# Substitutions in a nanobody designed against a Corallococcus DUF2380 protein

The target was a DUF2380 domain-containing protein from Corallococcus.

Target sequence: MPSEVKRQKAMEEWAKRPKERHHIFPQAFKNHFDAKLIDIHQYVIAIDADLHRRIHRGAGGGPWNQDWQIFIDDQGQRGSREQHFDYASLMIQKYGLFGLTMTYWQQVDLAPIPVGD

Starting nanobody, numbered sequentially along the chain: QVQLVESGGGLVQAGGSLRLSCAASGRTYIILAMGWFRQAPGKERESVAAIKWVGGDTHYADSVKGRFTISRDNSKNTVYLQMNSLKPEDTAVYYCAAFTIENLVKGRGYAYWGQGTQVTVSS

The predicted pose of the binder on its target:
């Protein structure tokens, strides 16, 4: 199929799926991120509702919050703002959140949607 | 904000090779992936290759698989496109692009683009 047709179809399918808002930097640690000059509300994504429930399932806000707690306890107190974004990138990859935009584009085409739309 | 500068384009004979470079600067810590795109006159811009910033997973357009290799410097701020076995149909302006956490948040594709570098493959 032509790249544009595949991209349009994938976008239509994405629009139909249930979604939930997800803070990349968890609200549970807002005071910590504020101290690093990270406004957590600027880094909220819409992800598949089933995925979101899975990554927060269980004690302590689920695996997502538990991994962030480990980072904060181990390295994050003294870590730079850049190190927090590096950890966020690792978390995005670990939990497949990257895939909603990149896997979608890689499956259909890597052609970007223009900035500013 | 992220700035991207491509280099390495030029004129090459069919069957030849070129290596493109893309240096990223600025807020490079927000980058999640880098990609190469190309646009020939009168054609739509098309994706060529992409590499994830963490883990280094790669993806290629079918038309370049086995001939092109995307890689990144250990410094994390430069990506390369090694183009081998070049064909006249590879002639295009090649663009480097960055996909960032901000793009993920907005549900958009690559937002930061270089100026482009011309690759011309003569028959």
């Amino acid at each position: 199929m032509p790249s544009e047709v595949k991209r349009q179809k994938a976008m239509e399918e994405w629009a139909k799926r249930p979604k939930e808002r997800h803070h990349i930097f968890p609200q549970a640690f807002k005071n910590h991120f504020d101290a690093k000059l990270i406004d957590i509300h600027q880094y909220v994504i819409a992800i598949d509702a089933d995925l979101h429930r899975r990554i927060h399932r269980g004690a302590g806000g689920g695996p997502w919050n538990q991994d962030w707690q480990i980072f904060i306890d181990d390295q994050g107190q003294r870590g730079s703002r850049e190190q927090h974004f590096d950890y966020a990138s690792l978390m995005i990859q670990k939990y497949g959140l990257f895939g909603l935009t990149m896997t979608y584009w890689q499956q259909v085409d890597l052609a970007p949607i223009p900035v500013g739309d | 904000q992220v700035q991207l500068v491509e280099s390495g384009g030029g004129l090459v004979q069919a069957g030849g090779s070129l290596r493109l470079s893309c240096a990223a600067s600025g807020r490079t810590y927000i980058i999640l992936a880098m990609g190469w795109f190309r646009q020939a006159p009168g054609k739509e811009r098309e994706s060529v290759a992409a590499i994830k910033w963490v883990g280094g997973d790669t993806h290629y357009a079918d038309s370049v698989k086995g001939r092109f290799t995307i890689s990144r410097d250990n410094s994390k701020n430069t990506v390369y496109l090694q183009m081998n076995s070049l064909k006249p149909e590879d002639t295009a302006v090649y663009y480097c692009a960055a996909f960032t956490i901000e793009n993920l948040v907005k549900g958009r594709g690559y937002a930061y683009w270089g100026q482009g570098t011309q690759v011309t493959v003569s028959s």

Every structure and every statement about binding here came from computation, not measurement.

## Step 1: V54L and L104V

The variant carrying V54L and L104V was predicted to bind more weakly than the starting design, which remained the running best. In CDR2, Val54 had rested against the target's Ser89 and Leu90, with a backbone hydrogen bond to Gln93. In CDR3, Leu104 had met the target's Ile45 and Ile92. The variant could not be placed reliably, so either lengthening one side chain or shortening the other may have spoiled the fit.

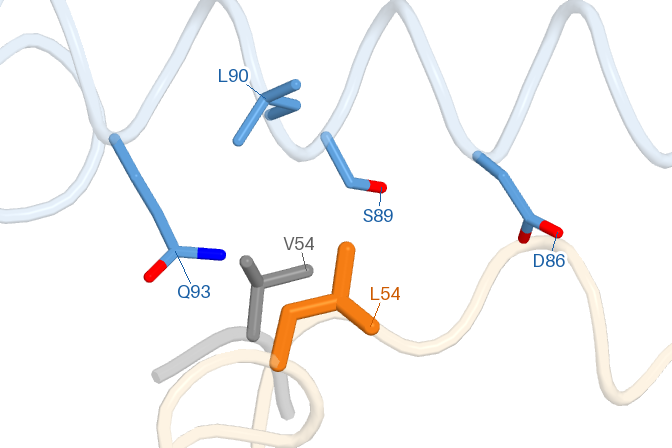
V54L is shown near Asp86, Ser89, Leu90 and Gln93, with the old side chain gray, the new one orange and target residues blue. These views use one predicted model apiece and draw its polar contacts as dashes; the text follows the consensus of the predictions, so the two can differ.

## Step 2: Y29H and A50D

With Y29H and A50D, the modelled complex was about as stable as before, and neither was kept. In a shifted pose, His29 of CDR1 preserved the tyrosine's contacts with the target's Glu82 and Phe85 but lost its hydrogen bond to Arg81, suggesting that this bond was dispensable. In CDR2, Ala50 had grazed the target's Leu110, whereas Asp50 found no lasting partner.

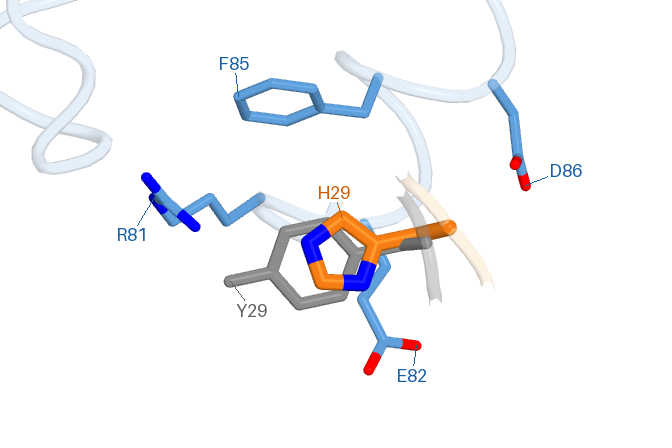
Y29H is shown with target residues Arg81, Glu82, Phe85 and Asp86.

## Step 3: Y29H and F99V

When Y29H and F99V were introduced, predicted binding weakened, and both were discarded. Phe99 of CDR3 had lain against the target's Phe98 and Met102, and the variant had no dependable pose. Since His29 had been tolerated in step 2, the loss of the large ring at binder position 99 was the likelier cause.

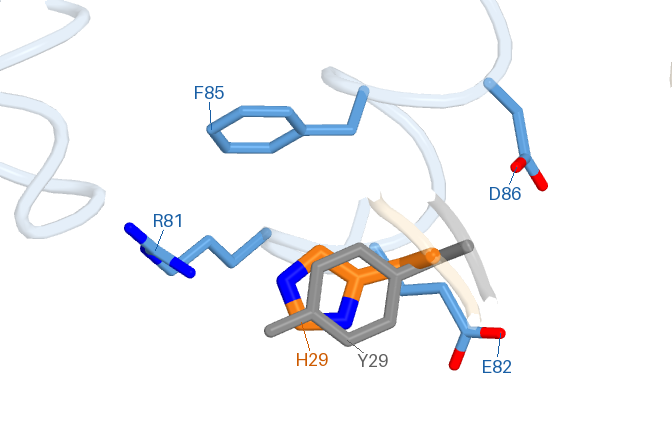
Y29H is shown beside the target's Arg81, Glu82, Phe85 and Asp86.

## Step 4: L32I

L32I was probably a neutral change for computed affinity and was not adopted. Leu32 of CDR1 had touched the target's Ser89, Ile92 and Phe98. As the pose adjusted, isoleucine kept Ser89 and Phe98 but lost Ile92. An aliphatic side chain of the same size apparently sufficed despite its different branching.

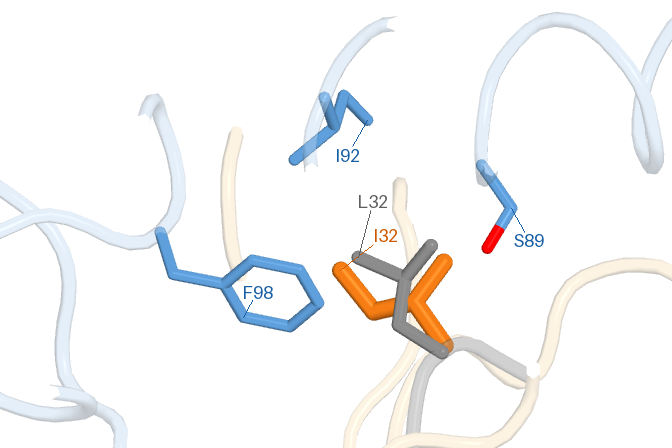
L32I is shown with target residues Ser89, Ile92 and Phe98.

## Step 5: L32Y

The predicted outcome of L32Y was a large loss of affinity, so Leu32 stayed. No trustworthy pose emerged. The space among the target's Ser89, Ile92 and Phe98, which had accepted leucine and isoleucine, may have been too tight for a bulky ring with a polar tip.

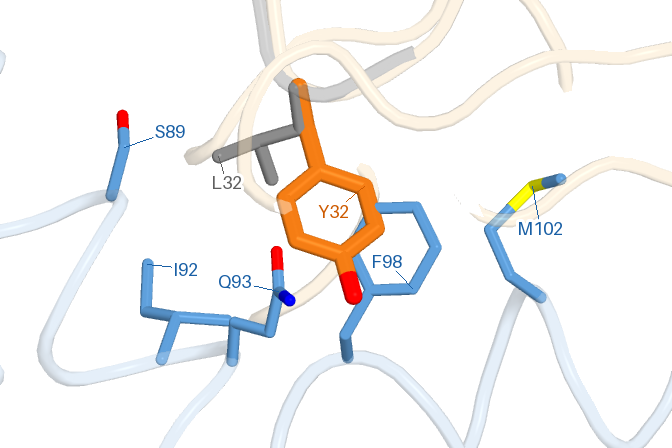
L32Y, laid onto the earlier design's pose, is shown with the target's Ser89, Ile92, Gln93, Phe98 and Met102.

## Step 6: L32F and A50S

With L32F and A50S, modelled target engagement fell relative to the running best, and the pair was dropped. The binding pose was again uncertain. Ala50 had only brushed the target's Leu110, so suspicion fell mainly on the binder's Phe32. Phenylalanine lacks tyrosine's hydroxyl, which pointed to ring bulk as a shared problem, although A50S was not tested alone.

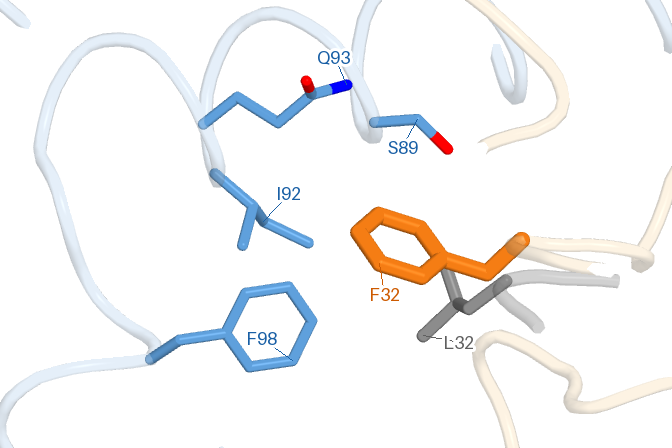
L32F is shown with target residues Ser89, Ile92, Gln93 and Phe98.

## Step 7: I30D

The I30D variant was expected to bind on par with the running best and was not retained. Ile30 of CDR1 had leaned on the target's Phe85, whereas aspartate only skimmed Phe85 and Ser89. The pose moved, and the binder's Ile101 also left Phe85. Tolerance of a charge suggested that position 30 lay at the rim of the interface, within reach of water.

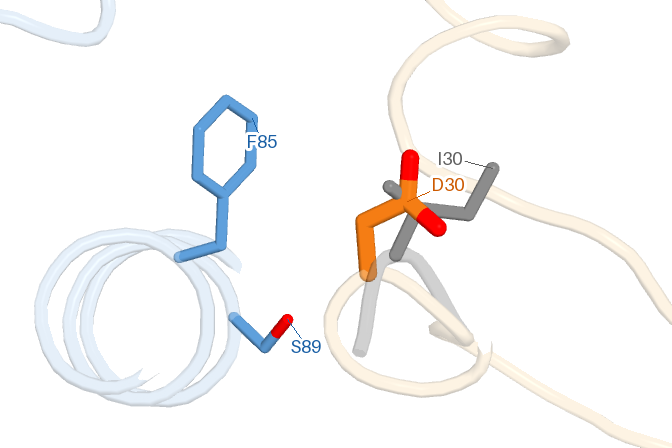
I30D is shown with target residues Phe85 and Ser89.

## Step 8: R27Y and Y110L

After R27Y and Y110L, the predicted strength of the complex held steady, and the running best stood. Replacing Arg27 in CDR1 removed a positive charge near the target's Arg81, but tyrosine made no stable contact. In CDR3, Tyr110 had met the target's Met102, while Leu110 just reached Ile113 in the altered pose. Either both substitutions mattered little, or relief from repulsion offset the lost contact.

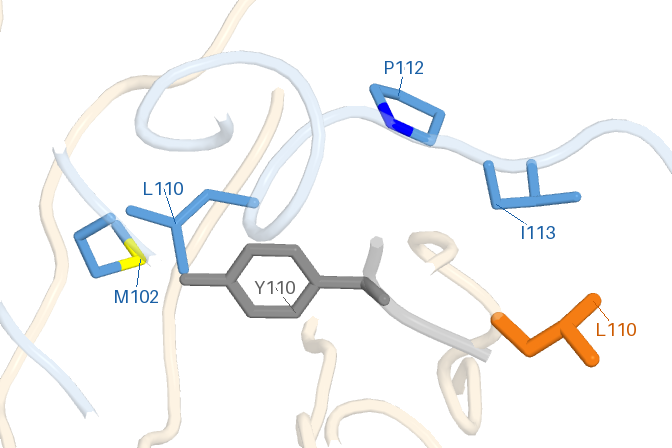
Y110L is shown with the target's Met102, Leu110, Pro112 and Ile113.

## Step 9: A33L

When A33L was introduced, predicted binding improved, and the variant became the running best. Ala33 of CDR1 had touched the target's Phe98, yet Leu33 held no consistent contact, and the binder's Lys52 also lost Phe98. The contacts therefore did not explain the gain. The larger side chain may have acted indirectly, through the accompanying change of pose.

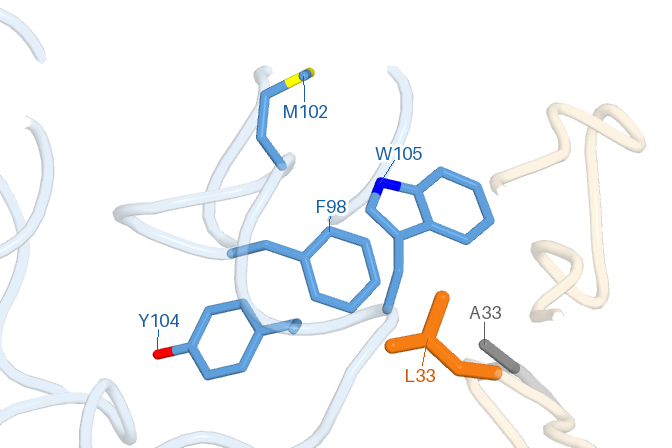
A33L is shown with target residues Phe98, Met102, Tyr104 and Trp105.

## Step 10: G55S and F99L

G55S with F99L probably made a worse binder, according to the prediction, and was set aside. In CDR2, Ser55 formed a hydrogen bond to the target's Gln93 where glycine had had no regular partner. However, the pose shifted, and Leu99 failed to keep the phenylalanine's contact with the target's Phe98. As in step 3, losing that ring was the plausible cost.

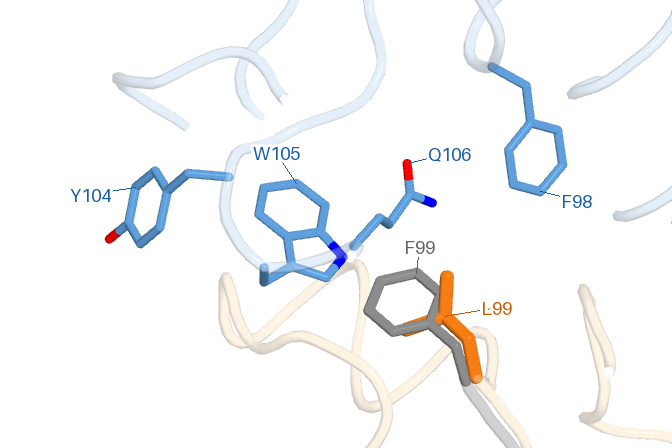
F99L is shown with target residues Phe98, Tyr104, Trp105 and Gln106.

## Step 11: K52M and R108G

For K52M and R108G, the predicted outcome was a gain of affinity, and both joined A33L in the running best. In CDR2, Lys52 had lain along the target's Gln93, and methionine kept that contact while adding Phe98 in an adjusted pose. A flexible, uncharged side chain plausibly suited this aromatic neighbor better. Neither arginine nor glycine at CDR3 position 108 engaged the target steadily, but an indirect contribution could not be excluded.

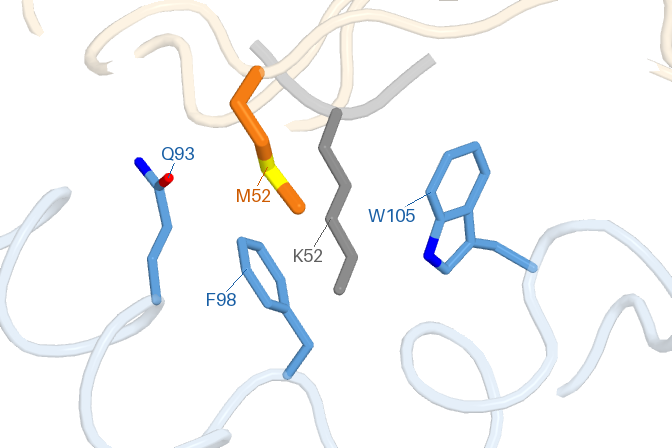
K52M is shown with target residues Gln93, Phe98 and Trp105.

## Step 12: I30L and L104V

With I30L and L104V, computed engagement was sharply reduced, and neither was carried forward. Leu30 still met the target's Phe85. Leu104 had spanned the target's Ile45, Ile92 and Phe98, but valine fell short of Ile92, and the displaced binder lost the contact between its Val54 and the target's Ser89. Together with step 1, this suggested that leucine's reach mattered, although L104V was never isolated.

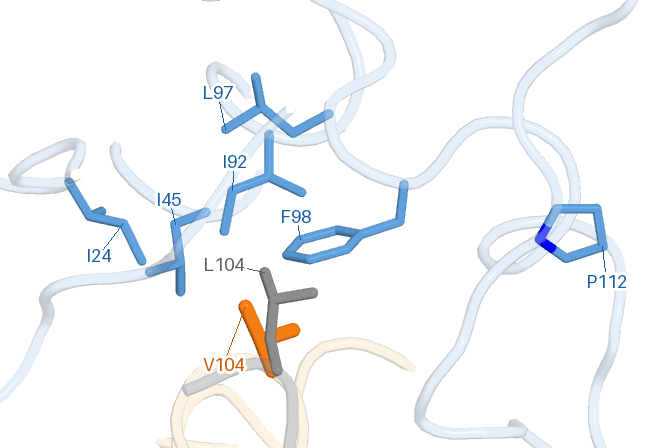
L104V is shown with the target's Ile24, Ile45, Ile92, Leu97, Phe98 and Pro112.

## Step 13: Y29F and L33G

The variant with Y29F and L33G was predicted to bind far more weakly and was rejected. In the running best, Leu33 had by then settled against the target's Phe98 and Met102, and glycine lost both. The binder's Phe29 abandoned the target's Arg81, Glu82 and Phe85 for Leu90 and a backbone hydrogen bond to Gln93. The binder's Val54 exchanged Asp86 and Ser89 for a side contact with Gln93, and framework Phe37 reached the target's Leu110. Because His29 had been tolerated without the Arg81 bond, removal of Leu33 seemed the likelier trigger for this rearrangement.

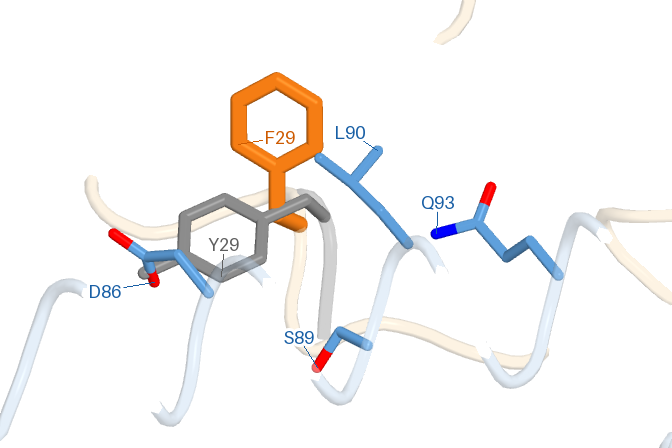
Y29F is shown with the target's Asp86, Ser89, Leu90 and Gln93, the old binder being laid onto the new pose.

## Step 14: T58M and G107M

With T58M and G107M, the modelled complex weakened, leaving the running best unchanged. CDR2 position 58 had no steady contact before or after, while Met107 in CDR3 gained one with the target's Trp14 as the pose moved. These contacts did not account for the decline, although the loop may have needed glycine's backbone freedom.

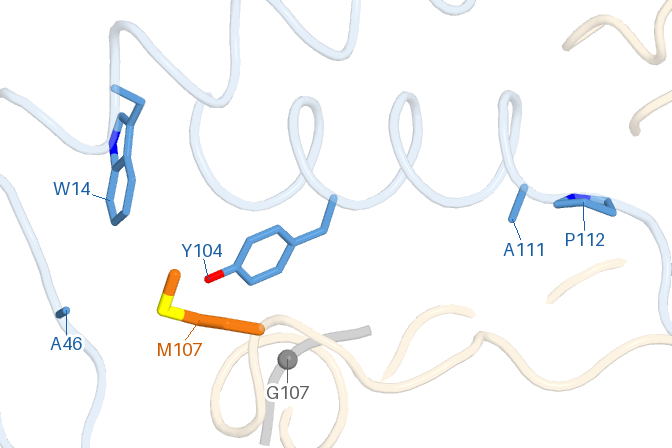
G107M is shown with the target's Trp14, Ala46, Tyr104, Ala111 and Pro112.

## Step 15: L33I and I101V

When L33I and I101V were introduced, predicted binding was essentially unchanged, and neither was adopted. The binder's Ile33 preserved the contacts with the target's Phe98 and Met102. Ile101 of CDR3 had nestled among the target's Ile24, Tyr43, Phe85 and Ile92, whereas valine retained only Tyr43. A smaller hydrophobic residue was apparently enough in this setting.

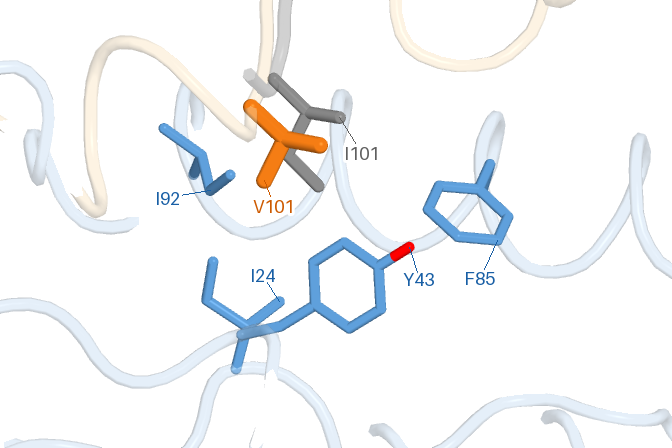
I101V is shown with target residues Ile24, Tyr43, Phe85 and Ile92.

## Step 16: F99N and I101V

F99N with I101V probably gave a much worse binder, by the prediction, and was discarded. No credible pose was obtained. Since Val101 had just been tolerated, the likelier cause was placing a small, polar asparagine where the binder's Phe99 had met the target's Phe98, although the substitutions may have compounded each other.

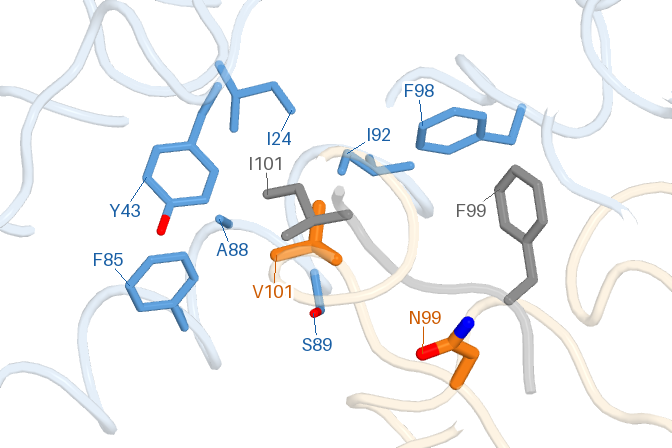
I101V and F99N are shown with the target's Ile24, Tyr43, Phe85, Ala88, Ser89, Ile92 and Phe98.

## Step 17: Y29R and G55A

The predicted outcome of Y29R and G55A was a loss of affinity, and the running best stood. In a changed pose, the binder's Arg29 left the tyrosine's site at the target's Arg81, Glu82 and Phe85, instead touching Asp86 and making a backbone hydrogen bond to Ser89. Repulsion from Arg81 may have contributed. The binder's Ala55, lacking serine's hydroxyl, merely grazed the target's Gln93.

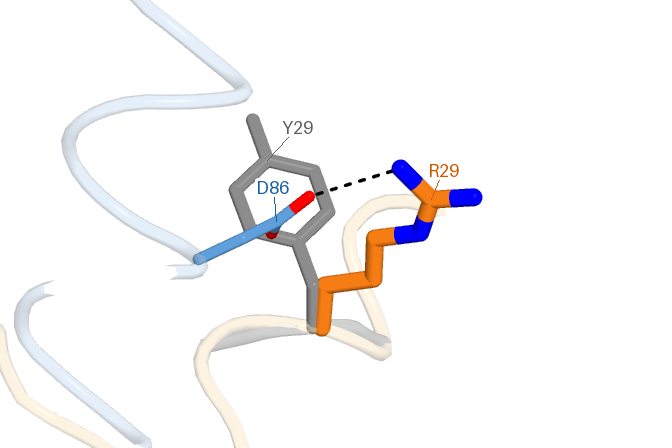
Y29R is shown with the target's Asp86, the old binder being laid onto the new pose.

## Step 18: F99G

F99G greatly reduced modelled engagement, so Phe99 was kept. Glycine lost the contact with the target's Phe98, the pose shifted, and the binder's Val54 parted from the target's Asp86. This substitution isolated position 99 and supported the inference from the valine, leucine and asparagine variants that the ring helped seat the binder.

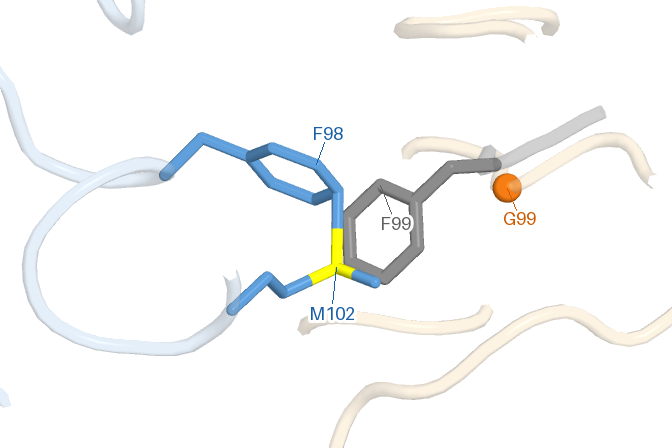
F99G is shown with target residues Phe98 and Met102.

## Step 19: G55S and H59I

The variant with G55S and H59I was expected to bind more strongly and became the running best. The binder's Ser55 again formed a hydrogen bond to the target's Gln93, as now did Asp57, while the Val54 backbone bond to that residue disappeared. In CDR2, His59 had rested on the target's Gln106, whereas isoleucine only lightly touched it and Met102. The new pose also brought framework Ser47 against the target's Trp105. The bonds to Gln93 offered a plausible explanation, but neither substitution could be credited alone.

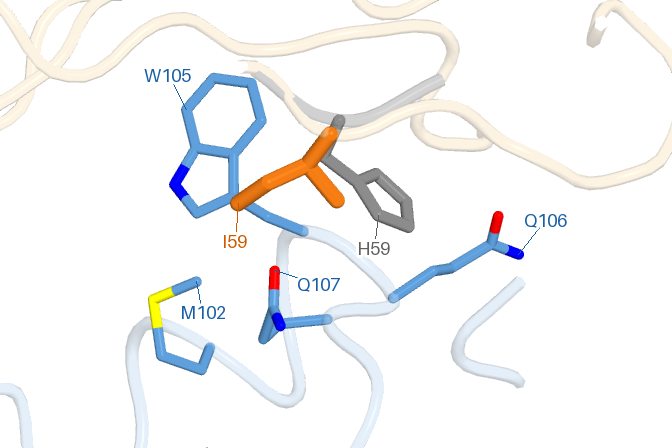
H59I is shown with target residues Met102, Trp105, Gln106 and Gln107.

## The final design

The best design overall carried A33L, K52M, G55S, H59I and R108G. It was predicted to bind far better than the starting nanobody, with a confidently modelled interface.

Final sequence: QVQLVESGGGLVQAGGSLRLSCAASGRTYIILLMGWFRQAPGKERESVAAIMWVSGDTIYADSVKGRFTISRDNSKNTVYLQMNSLKPEDTAVYYCAAFTIENLVKGGGYAYWGQGTQVTVSS

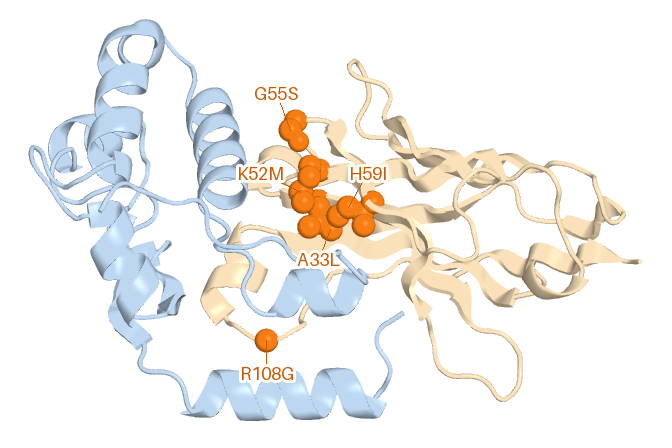
The final complex is shown with the target pale blue, the binder pale orange and side chains differing from the start as orange spheres.

## What the predictions favored

The predictions favored hydrophobic coverage of the target surface around Ile92 and Phe98, supplied by the binder's Leu32, Leu33, Met52 and Leu104. Position 32 suited leucine or isoleucine, and position 33 did well with either, its leucine finally touching the target's Phe98 and Trp105. That tryptophan also met the binder's Phe37, Ser47, Ala50 and Ala97. Binder position 101 accepted isoleucine or valine beside the target's Tyr43. Phenylalanine was consistently preferred at binder position 99, although its final contact was with the target's Thr101, so its role may have been partly to support the binder's own loops.

Around this core, the favored arrangement placed the binder's Tyr29 against the target's Arg81, Glu82 and Phe85, with histidine a tolerated alternative. Val54 lay against the target's Asp86, Ser89 and Leu90, and the small polar Ser55 and Asp57 formed hydrogen bonds to Gln93. Binder positions 27, 30 and 110 appeared more permissive.

The predictions argued most clearly against an aromatic ring at binder position 32 and a smaller residue at 99. On the weaker evidence of paired substitutions, they also disfavored valine at 104, glycine at 33, arginine at 29, and methionines at 58 and 107.